# Editing a minibinder against an Rrf2 family regulator

## The target and its site

The target is an Rrf2 family transcriptional regulator from Verrucomicrobiota, possibly a single domain of it.

Target sequence: MRISRRAEYALRALLLIARDQEEKIHQIQELSERGNIPVKFLEQILLHLRNEGLLSSKRGVGGGYSLRKRPSDIAVLDIVELLDGPIAPLPCALERSADPCGCPDPLHCPLRPLMQQTREMIRDLFSSKTLQDLLDESRGEHALAFEI

The binder is a helical protein of 66 residues.

Starting design: SPLEEINARLERLMDSDELDEAAFERFFRAVRRLARRADPEEAAELWEYRDSARAFLEQEREARRN

The predicted pose of the binder on its target:
């Protein structure tokens, strides 16, 4: 199981925006350079995040993107599942198990309970971490003597 | 429109589980064909699509090398 490049780029961009929320509108060129994200992929990602209500945009000179939610209200899980869909180590881990898994007896598959448990463990971890938590952990790792 | 078509093709390249270099080559040819027939503003945007796809492809190649 692998988080997509799209989800990785989205998380990078959101963390850059969340890091300095004080009245700052973040331009695409800045985010592309600082996040090492190819600009046309970033454009698609930012538009998607705006359409989902996570970002606000402003057109014209001095325009760009800003967060519509506090970083403490945005879980990592929200972003990953928004962009990649439901997290599942195997398709049989999904609550809707209509997808073929190749198991001869899908109703009694011994792997399904393990895969479902694995999915829930990953979801629990990602839902327990917000963008603010990731920023705080990063700042703590590189902590300054005057941290609040 | 040509930009909408190229944007949709770029999205499919990004969403693919496997690196399909032939799909990137087809994308680059499509961009070149459209850019030759586009006005300067549209052509410049089409070239940005090409440059973004090149950067993405290089990142994917490096990641898959280990």
């Amino acid at each position: 199981m692998r988080i997509s490049r799209r989800a990785e780029y989205a998380l990078r961009a959101l963390l850059l925006i969340a890091r300095d929320q004080e009245e700052k509108i973040h331009q695409i060129q800045e985010l592309s350079e600082r996040g090492n994200i190819p600009v046309k992929f970033l454009e698609q990602i930012l538009l998607h995040l705006r359409n989902e209500g996570l970002l606000s945009s402003k057109r014209g000179v001095g325009g760009g993107y800003s967060l519509r939610k506090r970083p403490s209200d945005i879980a990592v899980l929200d972003i990953v599942e928004l962009l990649d869909g439901p997290i599942a180590p195997l398709p049989c881990a999904l609550e809707r198990s209509a997808d073929p898994c190749g198991c001869p007896d899908p109703l009694h598959c011994p792997l399904r309970p393990l895969m479902q448990q694995t999915r829930e463990m990953i979801r629990d971890l990602f839902s327990s971490k917000t963008l603010q938590d990731l920023l705080d952990e990063s700042r703590g790792e590189h902590a300054l003597a005057f941290e609040i | 429109s040509p930009l909408e078509e190229i944007n949709a093709r770029l999205e499919r390249l990004m969403d693919s589980d496997e690196l399909d270099e032939a799909a990137f080559e087809r994308f680059f040819r499509a961009v070149r064909r459209l850019a030759r027939r586009a006005d300067p503003e549209e052509a410049a945007e089409l070239w940005e699509y090409r440059d973004s796809a090149r950067a993405f492809l290089e990142q994917e190649r490096e990641a898959r090398r280990n």

The site spans two stretches of the target. One carries R2 and S4 in a loop, then the helical R5, R6, Y9 and R12. The other runs from the loop residues N36, I37 and P38 into a helix bearing V39, K40, F41, E43, Q44 and I45. The binder meets them with helices 1 and 3.

All structures and binding outcomes here are computed predictions, not measurements. Each mutant is compared with the baseline, the best design so far. Edits always refer to the binder.

## L10F/D15E

Predicted engagement of the target wanes with L10F/D15E. In baseline helix 1, L10 lies against target K40 and F41, and D15 forms a salt bridge with target R6. Both replacements are larger and may fit poorly, but the mutant has no reliable pose to show which matters.

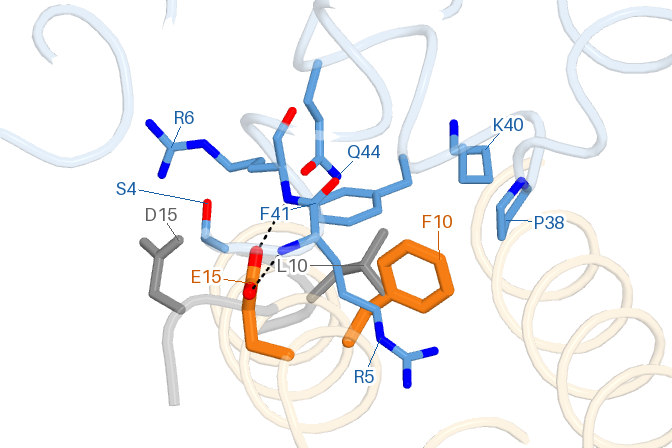
L10F/D15E near target R6, K40 and F41, with old side chains gray, new ones orange and target residues blue. Dashes in these pictures mark polar contacts in a single prediction; a bond that most other predictions lack is treated as absent in the text.

## N7Q/E60F

N7Q/E60F likely gives a far poorer binder than the baseline. N7, in helix 1, hydrogen-bonds to target Q44, while E60, in helix 3, pairs with target R5. Glutamine lengthens the first side chain, and phenylalanine puts an uncharged ring in place of the second. The mutant cannot be placed with confidence, so neither edit can be singled out.

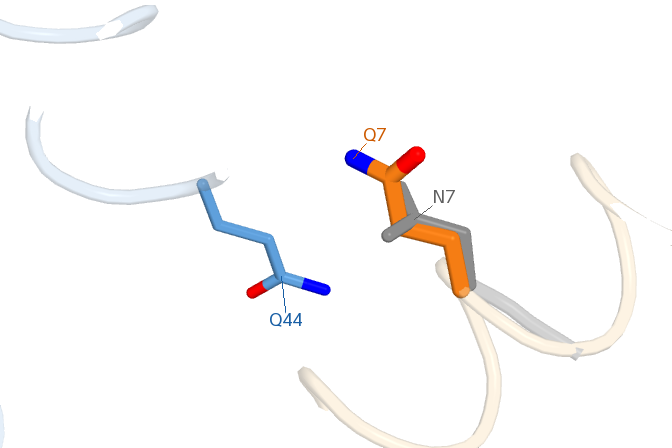
N7Q beside target Q44, with the mutant laid onto the earlier design's pose.

## E11L/A55Q

For E11L/A55Q, the predicted verdict is an improved binder. E11 in helix 1 only grazes target R6 and Q44, whereas leucine packs against Q44. In helix 3, glutamine keeps alanine's contact with target P38 and reaches far enough to hydrogen-bond to N36. Either gain may offset the loss of binder N7's hydrogen bonds to Q44 and L10's contact with K40. Both edits enter the baseline.

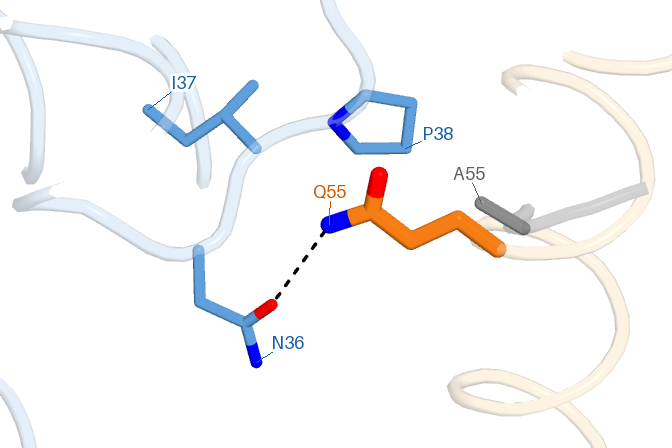
A55Q beside target N36, I37 and P38.

## E48D/S52E

According to the prediction, E48D/S52E makes the binder far worse at holding the target, and no dependable pose emerges. In baseline helix 3, E48 pairs with target K40, and S52 sits against P38 and K40, hydrogen-bonding to the backbone of V39 and K40. Glutamate may be too large for that close approach, or aspartate too short for the salt bridge.

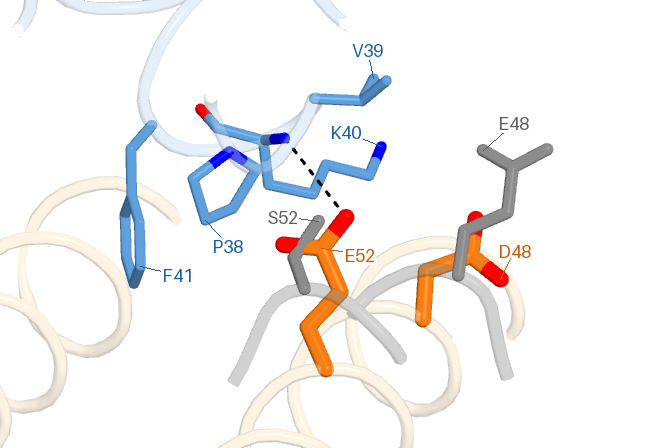
E48D/S52E beside target P38, V39, K40 and F41.

## Y49W/Q55H

Against the target, Y49W/Q55H is predicted to make a far worse binder. Tryptophan in helix 3 still rests on target K40, and histidine keeps the hydrogen bond to N36 while packing along N36, I37 and P38. Elsewhere, binder L11 replaces L10 against target F41, and Q59 stops packing against Y9. The bulkier rings may shift the fit, but these contacts do not explain so large a drop.

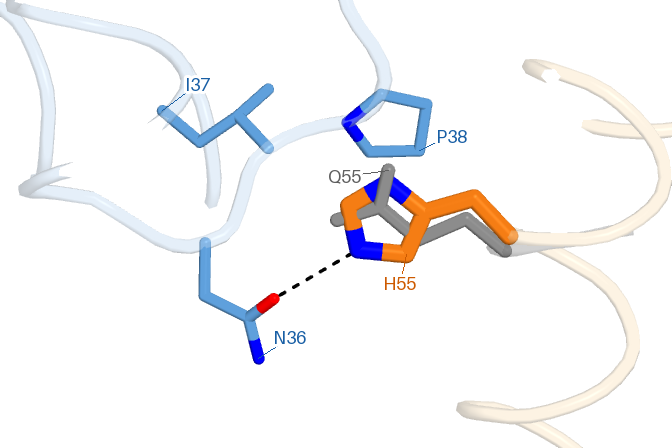
Q55H beside target N36, I37 and P38.

## L10I/Q55L

Predicted engagement stays about the same with L10I/Q55L. Isoleucine gives up leucine's contact with target F41. L55 cannot hydrogen-bond to target N36, but lies against it and P38. Unless the effects cancel, neither lost interaction seems essential. The baseline stands.

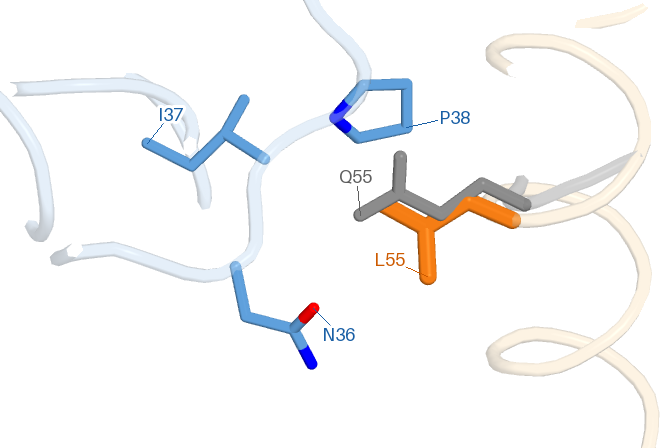
Q55L beside target N36, I37 and P38.

## Y49E/S52D

Y49E/S52D is likely a far poorer binder, and its pose is uncertain. It removes the ring lying on target K40 and the hydroxyl by the V39 and K40 backbone. Acids might seem suited to a nearby lysine, but aspartate cannot donate a hydrogen bond as serine does, and burying its charge would be costly. Either edit could be responsible.

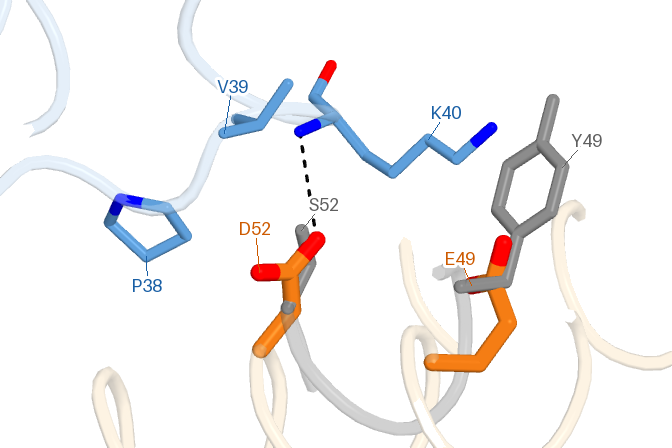
Y49E/S52D beside target P38, V39 and K40.

## P2A/Q55E

For P2A/Q55E, the predicted verdict is a roughly equivalent binder. Position 2, at the start of helix 1, has no lasting target contact either way. E55 stays on target P38 but loses the hydrogen bond to N36, while binder N7 and L10 settle against Q44 and K40. Again that bond looks dispensable. Neither edit is kept.

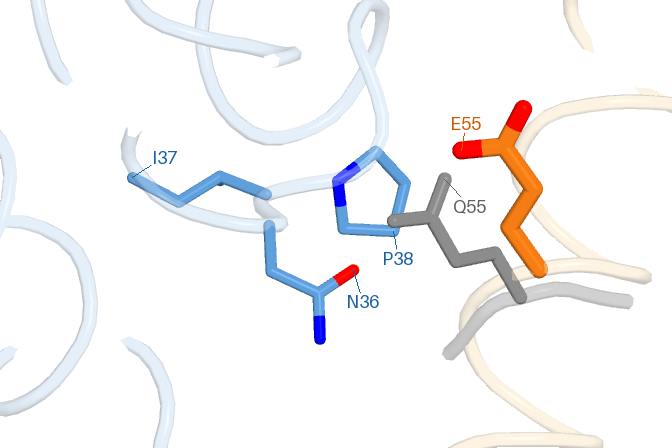
Q55E beside target N36, I37 and P38.

## P2A

According to the prediction, P2A alone leaves the binder about as good at holding the target. Neither proline nor alanine makes steady contact. This suggests that Q55E is also close to neutral in the previous pair. The baseline keeps proline.

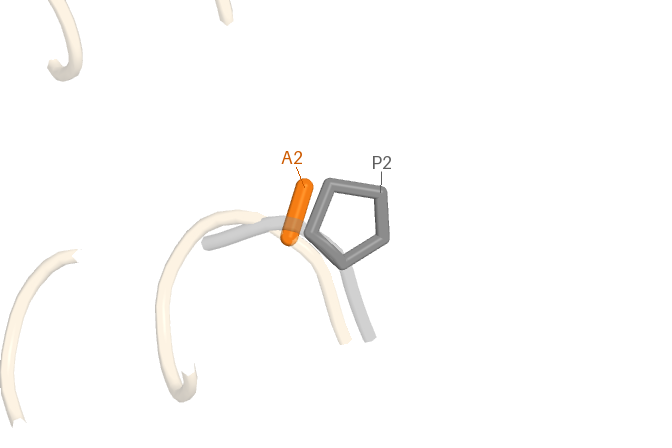
P2A, with no target residue close enough to be drawn.

## E60S

Against the target, E60S makes for an essentially unchanged binder in the prediction. Salt bridges to target R2 and R5 give way to a serine hydrogen bond with R5, and binder Q59 also bonds to R5. Polar contacts can apparently stand in for charge here. E60 stays.

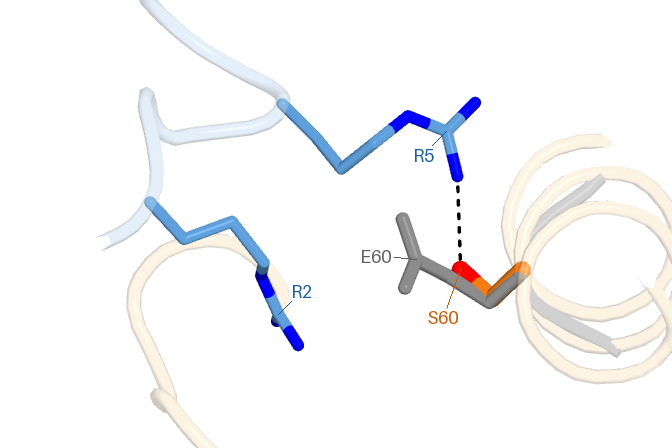
E60S beside target R2 and R5.

## L10A

Predicted engagement intensifies with L10A. Leucine packs against target F41, which alanine only brushes, but binder M14 now reaches target Y9 and N7 rests on Q44. Binder Q59 stops packing against Y9. The smaller residue may let helix 1 seat better, a reading consistent with the isoleucine and phenylalanine mutants bringing no gain. L10A joins the baseline.

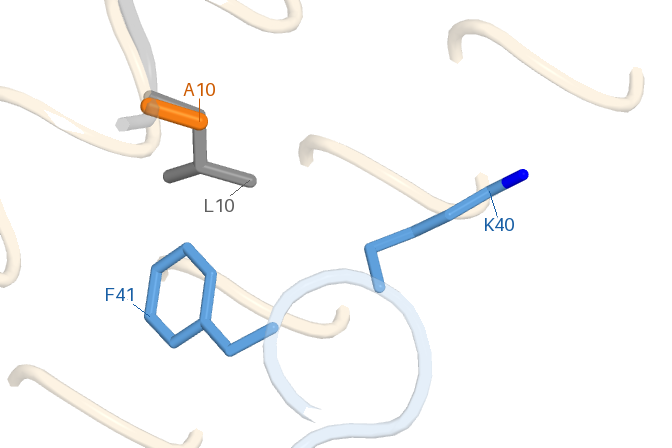
L10A beside target K40 and F41.

## E48D/Q59H

E48D/Q59H is likely a poorer binder than the baseline. D48 still touches target K40 but, being shorter, loses the salt bridge. In helix 3, H59 hydrogen-bonds to target Y9 and N36, much as glutamine does, and adds packing against N36 and P38. The lost bridge is a plausible cause, though E48D is not tested alone.

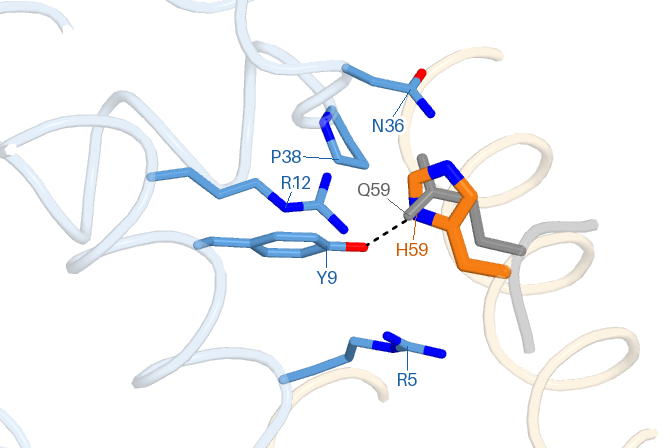
Q59H among target R5, Y9, R12, N36 and P38.

## Y49G/Q55L

For Y49G/Q55L, the predicted verdict is a severely impaired binder. Glycine all but abandons target K40 and also tends to destabilize helices. L55 trades the N36 hydrogen bond for packing along the target loop. Helix 1 contacts change too, with M14 leaving target R6 and Y9. Since Q55L is tolerated in an earlier pairing, Y49G is the likelier cause.

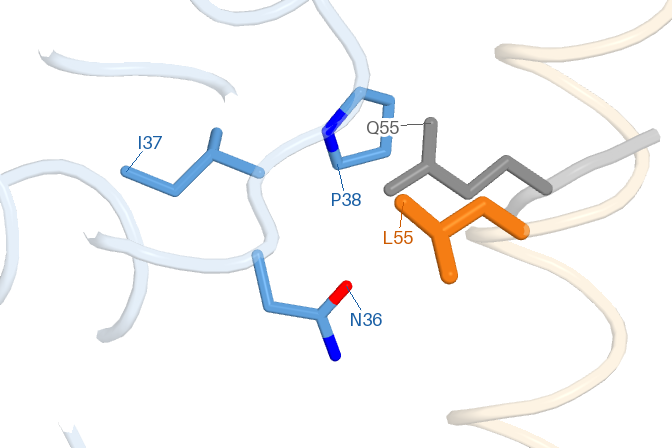
Q55L beside target N36, I37 and P38.

## E45L/E48N

According to the prediction, E45L/E48N makes the binder far worse at holding the target. Both helix 3 glutamates form salt bridges with target K40 in the baseline, and both replacements are neutral. The mutant has no trustworthy pose, plausibly because the lysine loses its charged partners.

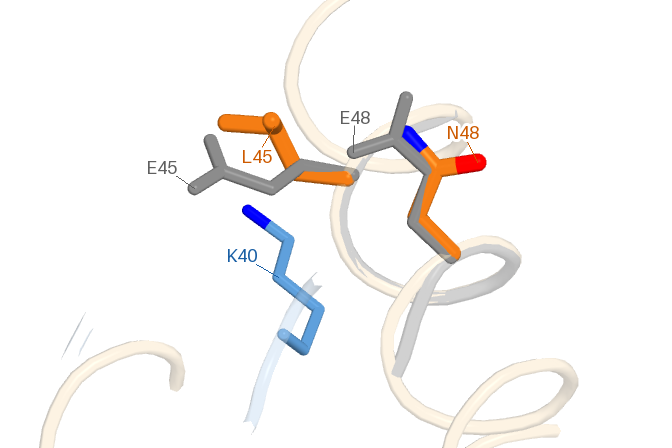
E45L/E48N beside target K40, with the mutant laid onto the earlier design's pose.

## E45R/F56W

Against the target, E45R/F56W is predicted to make a far worse binder. Arginine replaces the salt bridge to target K40 with a like charge that scarcely reaches it. In helix 3, W56 keeps phenylalanine's contacts with target R5, Y9 and F41 and adds P38, but binder M14 leaves Y9 and N7 leaves Q44. Charge reversal, extra bulk or both may be to blame.

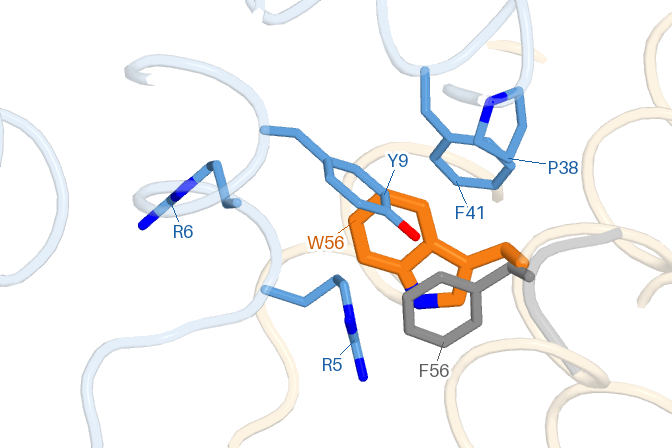
F56W among target R5, R6, Y9, P38 and F41.

## D17Q/F56H

Predicted engagement strengthens with D17Q/F56H. Position 17, in a binder loop, only skims the target before and after. H56 preserves the packing against target R5, Y9 and F41 and adds a hydrogen bond to Y9. Binder Q59 now packs against Y9 instead of bonding to it, and hydrogen-bonds to R12. A polar ring plausibly suits this mix of aromatic and polar neighbors, though the edits are not separated. Both enter the baseline.

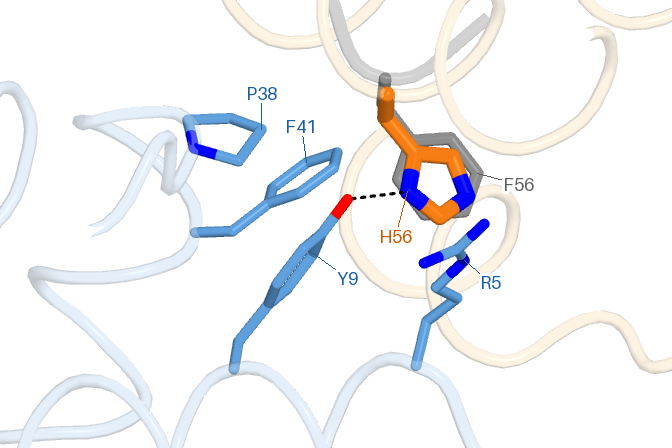
F56H among target R5, Y9, P38 and F41.

## M14I/Q59R

M14I/Q59R is likely a far poorer binder than the baseline. Isoleucine in helix 1 keeps target R6 and F41 but loses methionine's reach to Y9. R59 engages target N36 and P38 and gives up R5, Y9 and R12, perhaps repelled by the arginines. Binder H56 also stops packing against Y9. New contacts between binder Q17 and target R2 apparently do not compensate.

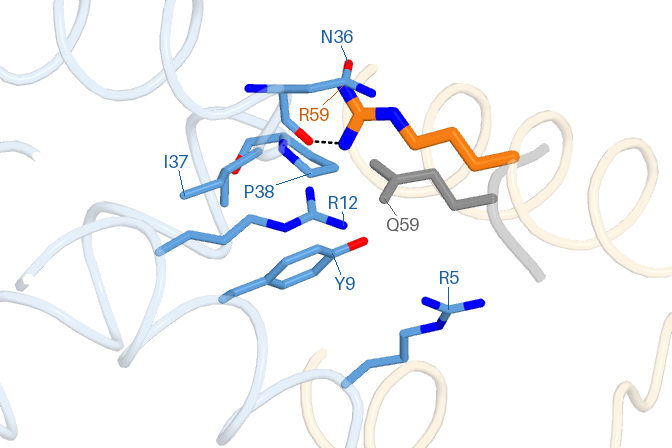
Q59R among target R5, Y9, R12, N36, I37 and P38.

## The resulting design

The best design carries L10A/E11L/D17Q/A55Q/F56H. It is predicted to bind far better than the start, with a confidently modelled interface.

Final design: SPLEEINARALRLMDSQELDEAAFERFFRAVRRLARRADPEEAAELWEYRDSARQHLEQEREARRN

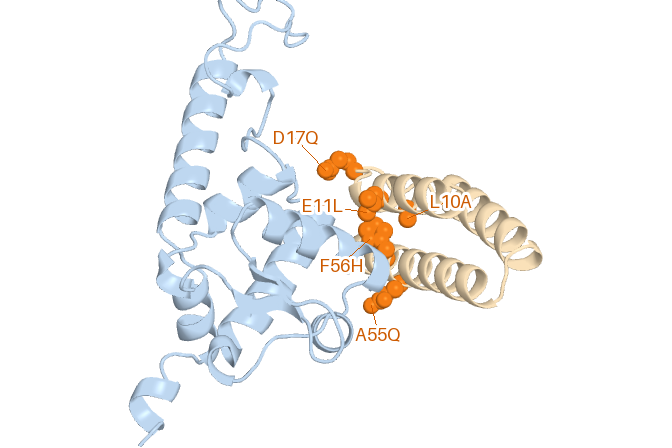
The whole final complex, with the target pale blue, the binder pale orange and side chains that differ from the start as orange spheres.

## What this target wants from a binder

Around target K40, the predictions favor glutamates at binder 45 and 48, tyrosine at 49, and a small serine at 52 bonded to the target backbone. Every mutant altering this group is predicted to bind worse, although each carries paired edits. Avoid shortening, neutralizing or reversing those acids, placing an acid at 52, or replacing the tyrosine.

Around target Y9 and F41, they favor a flexible methionine at binder 14, a modest polar ring such as histidine at 56, and a neutral glutamine at 59 that reaches R5, R12 and N36. Tryptophan at 56, isoleucine at 14 and arginine at 59 appear only in poorer mutants.

In helix 1, the favored design has a small alanine at 10, leucine at 11 against target Q44, and aspartate at 15 paired with R6. There is more latitude at binder 55, where glutamine, leucine and glutamate all lie against target P38, and at 60, where glutamate or serine can meet R5. Added bulk and extra contacts do not by themselves promise stronger predicted binding.